# Designing a minibinder against a PIN domain protein

The target is a PIN domain-containing protein from unclassified Gammaproteobacteria, or possibly one domain of it. Its binding site is mostly helical, with leucines and phenylalanines lying among many charged side chains, largely acidic.

Target sequence: MKAVEYIVLDCSVTMAWILRDELMSEKADAILCLFEKKQAKVPTIWSLEVANVLCLAERQKKITAFDAAEFKEFLSELPIQIDHDTSSRAMGSVYMLAKTEQLSVYDAAYLEMAIRENSPLATFDKALKSAAKRNGVVIL

The starting minibinder, 79 residues long: SEEQRRRKKSFIKAQIKLILIYVRRSSNEDVKEFFVQVISALKDFLDADIEDDEEFEKLYEENVSLTKKAFKIFDKYHQ

Here is the predicted structure of the unmutated complex.
Amino acid sequence: MKAVEYIVLDCSVTMAWILRDELMSEKADAILCLFEKKQAKVPTIWSLEVANVLCLAERQKKITAFDAAEFKEFLSELPIQIDHDTSSRAMGSVYMLAKTEQLSVYDAAYLEMAIRENSPLATFDKALKSAAKRNGVVIL
Amino acid sequence: SEEQRRRKKSFIKAQIKLILIYVRRSSNEDVKEFFVQVISALKDFLDADIEDDEEFEKLYEENVSLTKKAFKIFDKYHQ
Repeated sequence: MKAVEYIVLDCSVTMAWILRDELMSEKADAILCLFEKKQAKVPTIWSLEVANVLCLAERQKKITAFDAAEFKEFLSELPIQIDHDTSSRAMGSVYMLAKTEQLSVYDAAYLEMAIRENSPLATFDKALKSAAKRNGVVIL
Repeated sequence: SEEQRRRKKSFIKAQIKLILIYVRRSSNEDVKEFFVQVISALKDFLDADIEDDEEFEKLYEENVSLTKKAFKIFDKYHQ
């Protein structure tokens, strides 16, 4: 009855909190507010994706190194749980889901987690949204 | 309840860090001043030693509402 409510959070929503886009960031902010009561769950690839986007944004001068450092501190204050079981699932259920839904293995990792955790998925990726709906996963 | 207070305080700390980024990136001085006022209110909430649970929740919700307003204002004036 008192289960922890998780949200599977992808990189696209995460990055909309710092790399502002008029429409996407409004939706991302609504998702951010859910973390006052809910927790996020992410595969380990999420960390690499976020780091990559931050590096690119710094190189393009869209943010400063100081901005990136502050954003990493911001993320550290959020209830984000990293699922360290991705490698054990990658060659099995994640791989099969990627094939069935015609997703990248990286996108399938998010979907597999949302299914396994019976949790909603936060993403702006259209293909991932469509696959999630076909699998009965609530999109936020 | 003590754990939930800790989580809510951590959430407010996270908001301060994000809004600080917005202050530095905003080119509109009136918007910057508003963000500084939002940060000040959030810090006052964190520094207040609110013992009453009902008062804590009321002030927490007011500060969360203030951060939502700040996000919308940033998006309206950000290029």

Every structure and binding outcome here comes from computation, not from experiment. Each trial makes one or more replacements in the binder and is compared with the best design so far, the incumbent.

## Trial 1: Q15->A

What happens when a glutamine in the binder's first helix shrinks to alanine?

Result: Predicted affinity is higher, and this design becomes the incumbent. The glutamine only grazes target L32 and F74, and alanine makes no lasting contact. The benefit may come from removing a polar group beside a hydrophobic patch.

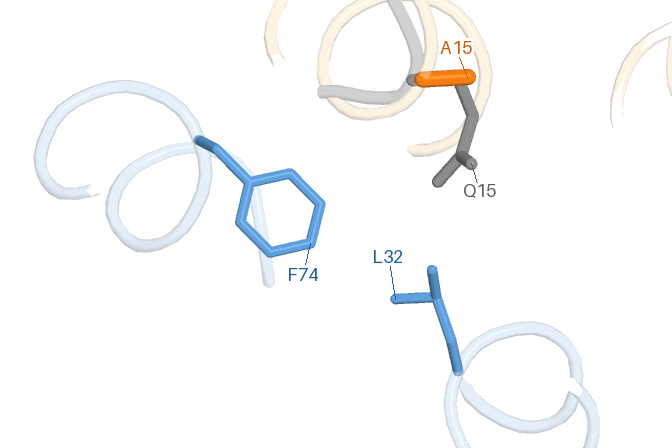
Q15->A near target L32 and F74, with the old side chain gray, the new one orange and target residues blue. These views use one predicted model apiece and draw its polar contacts as dashes; a bond that most other predictions lack is treated as absent in the text.

## Trial 2: R25->W

How does tryptophan compare with arginine further along helix 1?

Result: Predicted binding is about the same, so the incumbent stays. Arginine hydrogen-bonds to the backbone of target I18. Tryptophan instead rests against target I18, I63 and D67 and hydrogen-bonds to D67, apparently an even trade.

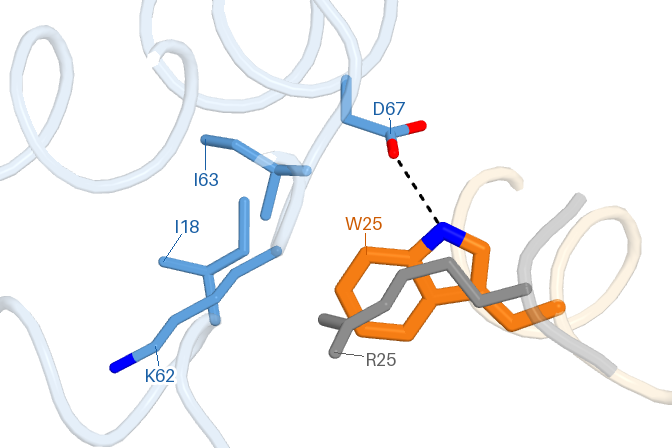
R25->W with target I18, K62, I63 and D67.

## Trial 3: D75->N + H78->R

What if helix 3 loses an acid and gains an arginine?

Result: The pair is predicted to stabilize the complex, and both are kept. Binder D75 forms a salt bridge with target R20 but sits near the like-charged target D29. Neutral asparagine hydrogen-bonds to R20 without that repulsion. Binder R78 reaches target R20 and E22, where histidine had no steady contact. Either replacement could account for the gain.

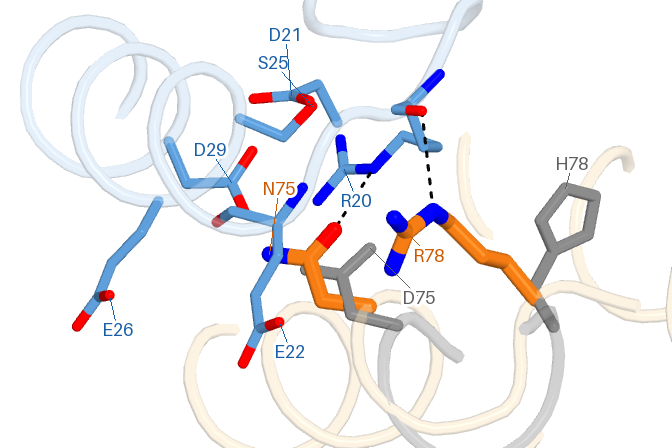
D75->N + H78->R with target R20, E22 and D29.

## Trial 4: K17->P + L18->P + R25->I

What do two prolines and an isoleucine do in helix 1?

Result: This variant is predicted to bind far more weakly, and it cannot be reliably placed on the target. In the incumbent, K17 lies against target E73, F74 and E77, L18 against target F71 and F74, and R25 pairs with target D67. Proline lacks the backbone hydrogen a helix needs, so a disrupted helix is a likely cause.

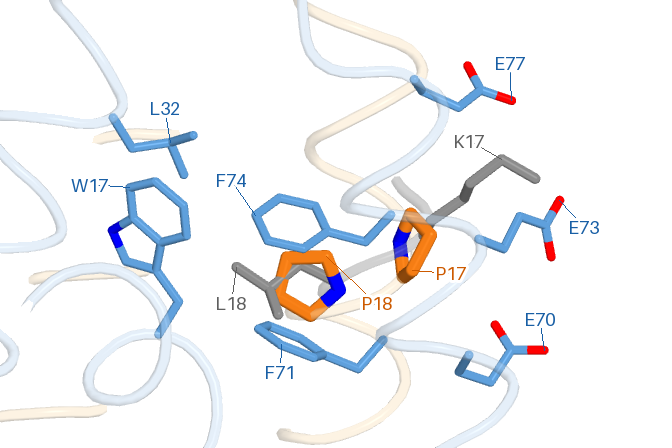
K17->P + L18->P with target F71, E73, F74 and E77.

## Trial 5: F71->K

How does lysine fare in place of a helix 3 phenylalanine?

Result: It is expected to hurt badly, leaving no trustworthy bound arrangement. Binder F71 sits against target D29 and L32. Lysine might seem a match for the aspartate, but the ring's hydrophobic cover of the leucine probably matters more.

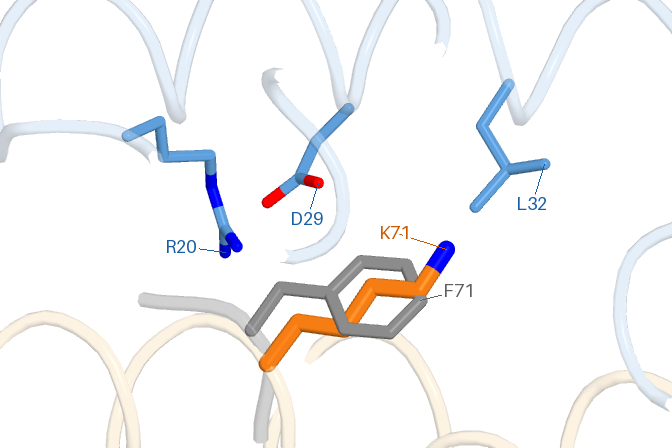
F71->K with target R20, D29 and L32.

## Trial 6: R7->G + K17->E + F71->V

What follows from replacing two basic residues and shrinking that same phenylalanine?

Result: Predicted affinity is far lower, and the binder's placement is uncertain. The incumbent's R7 hydrogen-bonds to the backbone of target K37 and touches Q39. Glycine removes that side chain, glutamate would face acidic target E73 and E77, and valine offers target L32 less surface. Any of these could contribute.

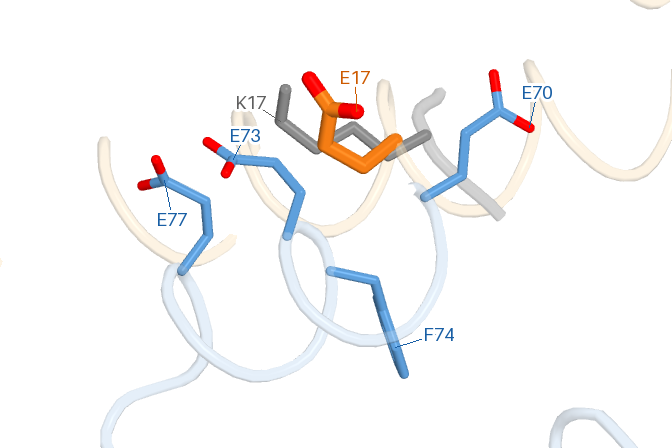
K17->E with target E70, E73, F74 and E77.

## Trial 7: K8->N + F11->Q + R24->F

What if helix 1 takes two amides early and an aromatic ring later?

Result: Together they are predicted to destabilize the complex severely, with no dependable model of binding. In the incumbent, K8 only brushes target E36, while F11 covers target L32 and C33, and R24 meets target F66 and pairs with D67. Losing the hydrophobic cover or the salt bridge could explain the drop.

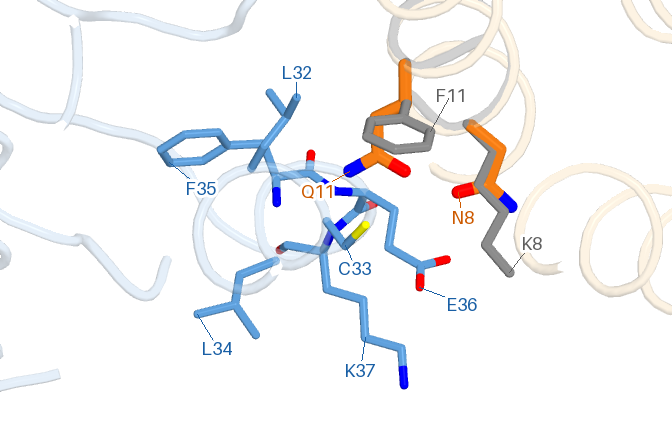
F11->Q + K8->N, laid onto the earlier design's pose, with target L32, C33 and E36.

## Trial 8: R24->H

How does histidine do at position 24?

Result: The design is predicted to bind more tightly and takes over as incumbent. Histidine keeps the contact with target F66, adds T64, and exchanges the salt bridge to D67 for a hydrogen bond. A compact ring with polar atoms may suit this mixed surface.

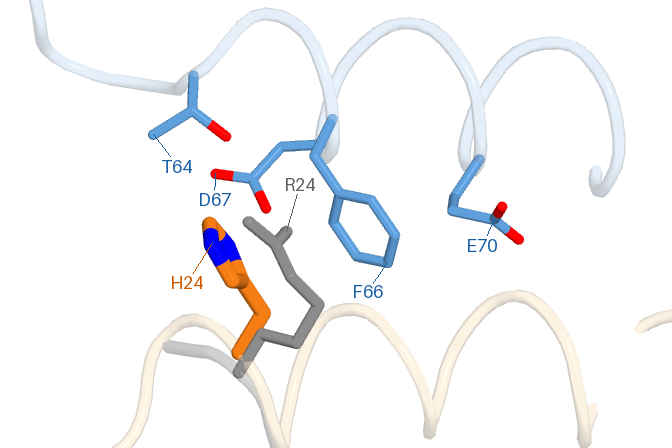
R24->H with target T64, F66 and D67.

## Trial 9: K13->N

Does swapping this helix 1 lysine for asparagine matter?

Result: Predicted affinity hardly moves, and the replacement is not kept. Both side chains lean on target E77, suggesting that the lysine's charge contributes little.

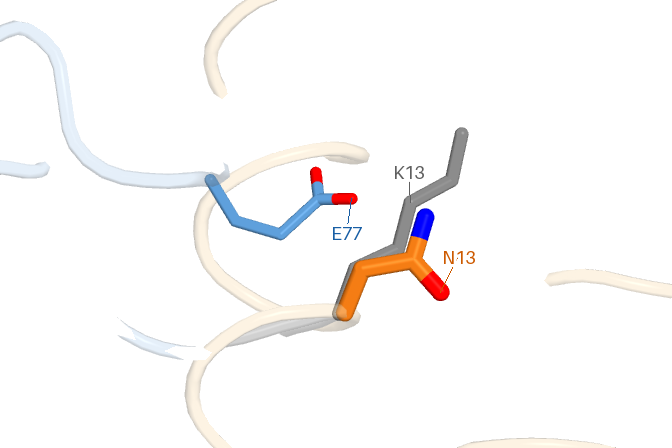
K13->N with target E77.

## Trial 10: F11->L + K13->R + F74->Y

What comes of three conservative replacements across helices 1 and 3?

Result: The set is expected to help, and all three enter the incumbent. Position 11 shifts from target L32, C33 and E36 to F35 and E36. Binder R13 adds a salt bridge to target E77, while Y74 lies against target R20 as phenylalanine did. The salt bridge is a plausible contributor, but it is not tested alone.

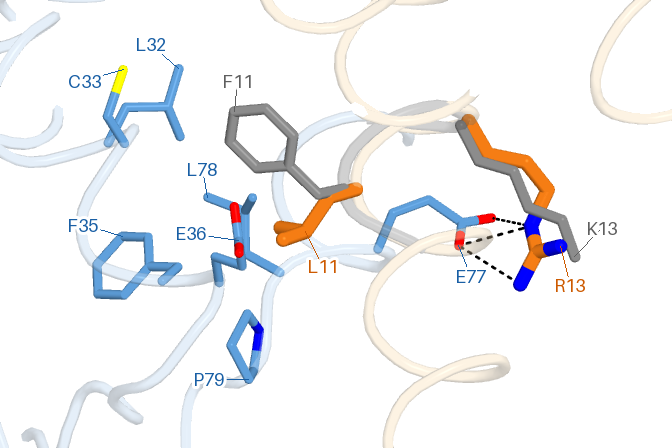
F11->L + K13->R with target L32, F35, E36 and E77.

## Trial 11: A14->M

What happens when an alanine midway along helix 1 grows to methionine?

Result: Much weaker binding is predicted. Alanine sits against target F74 and E77, and methionine reaches L78 and P79 as well. However, binder S10 loses its hydrogen bonds to target E77, and L11 loses target F35. The extra bulk may push this stretch of helix out of position.

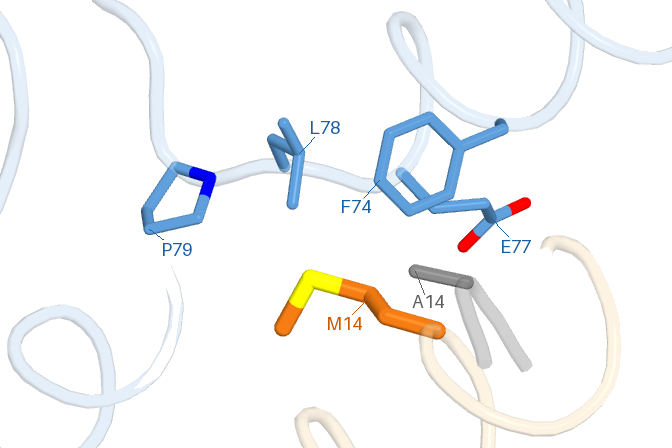
A14->M with target F74, E77, L78 and P79.

## Trial 12: E61->Q

What does neutralizing a helix 3 glutamate do?

Result: The complex is predicted to be about as stable, so E61 stays. Glutamine removes a like-charge encounter with target E36 and only skims that residue. The repulsion is presumably minor.

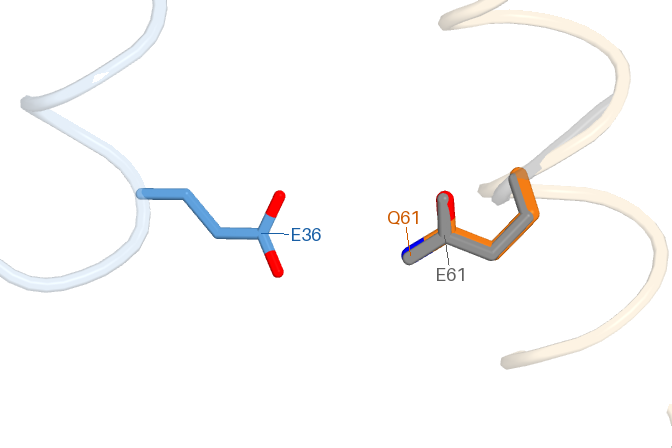
E61->Q with target E36.

## Trial 13: A14->F + R25->K + N75->F

How does the design respond to two phenylalanines and a lysine?

Result: Predicted affinity falls steeply, and no convincing complex emerges. Phenylalanine may crowd position 14, as methionine seems to. At 75 it cannot reproduce asparagine's hydrogen bonds to target R20 and D29. Lysine preserves the charge facing target D67, making it a less likely cause.

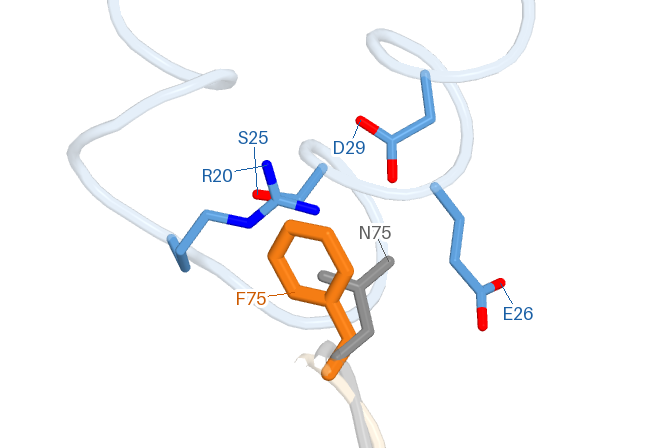
N75->F, laid onto the earlier design's pose, with target R20 and D29.

## Trial 14: L18->R + K68->L

What if helix 1 gains a charge while helix 3 loses one?

Result: The pair is expected to hurt greatly. Binder L18 touches target F74. Arginine keeps that contact, adds target W17 and forms a salt bridge with D29, while L68 settles on target C33, which lysine scarcely reached. Yet binder Y74 and N75 lose interactions with target R20, so accommodating the arginine may disturb its neighbours.

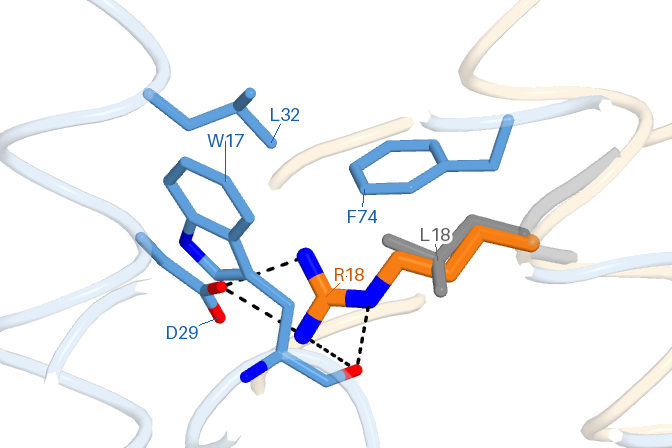
L18->R with target W17, D29, L32 and F74.

## Trial 15: R25->N

How does a short amide compare with arginine at position 25?

Result: Little changes in predicted binding, and the incumbent stands. Arginine's salt bridge to target D67 and hydrogen bond to the K62 backbone give way to a hydrogen bond with D67. As with tryptophan, the charge appears dispensable.

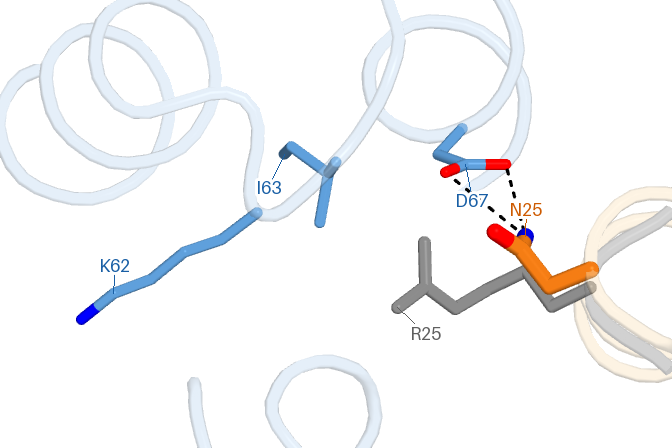
R25->N with target K62, I63 and D67.

## Trial 16: S10->A

What is the effect of removing a hydroxyl from helix 1?

Result: Predicted affinity is essentially level, and serine stays. Its hydrogen bonds to the side chain and backbone of target E77 become a glancing touch. Such bonds may gain little over bonds to water.

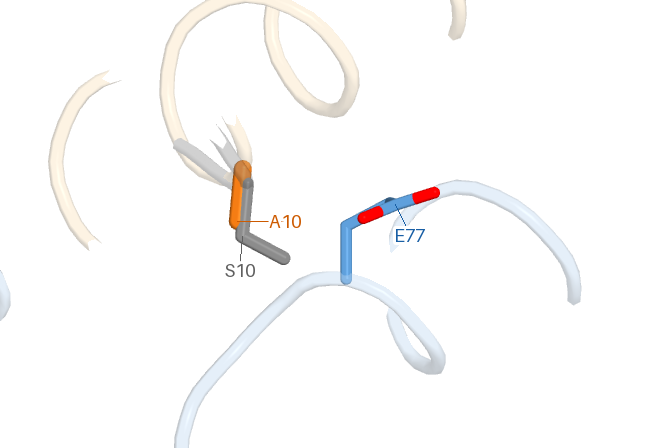
S10->A with target E77.

## The final design

The best design comes from trial 10: SEEQRRRKKSLIRAAIKLILIYVHRSSNEDVKEFFVQVISALKDFLDADIEDDEEFEKLYEENVSLTKKAFKIYNKYRQ

It carries Q15->A + D75->N + H78->R + R24->H + F11->L + K13->R + F74->Y and is predicted to bind far more tightly than the start, with a confidently modelled interface.

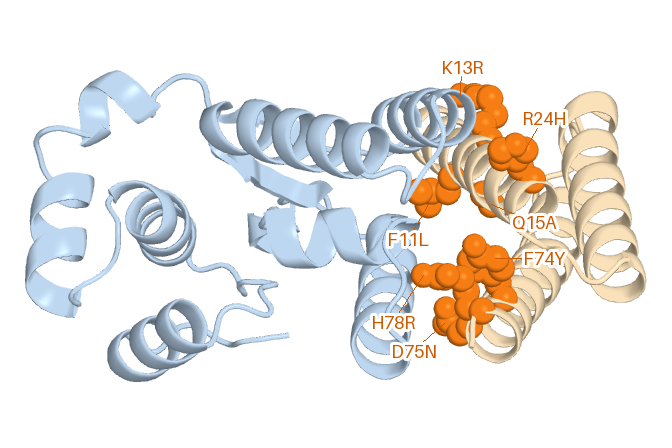
The final complex, with the target pale blue, the binder pale orange and side chains that differ from the start as orange spheres.

## What this target wants

The predictions favor a snug, nonpolar centre: binder A14 and L18 against target F74, I21 against target F71, and binder F71 against target L32. Position 11 stays hydrophobic in every incumbent.

Around this centre, they favor basic or neutral polar partners for the target's acids. Binder R13 pairs with target E77, K17 with E70, and H24 with D67, while N75 links target R20 and D29. Binder positions 10, 25 and 61 tolerate the single replacements tried.

The clearest things to avoid are bulk at binder position 14 and lysine at 71. Combined replacements also argue, less directly, against prolines in helix 1, an acid at 17 and arginine at 18.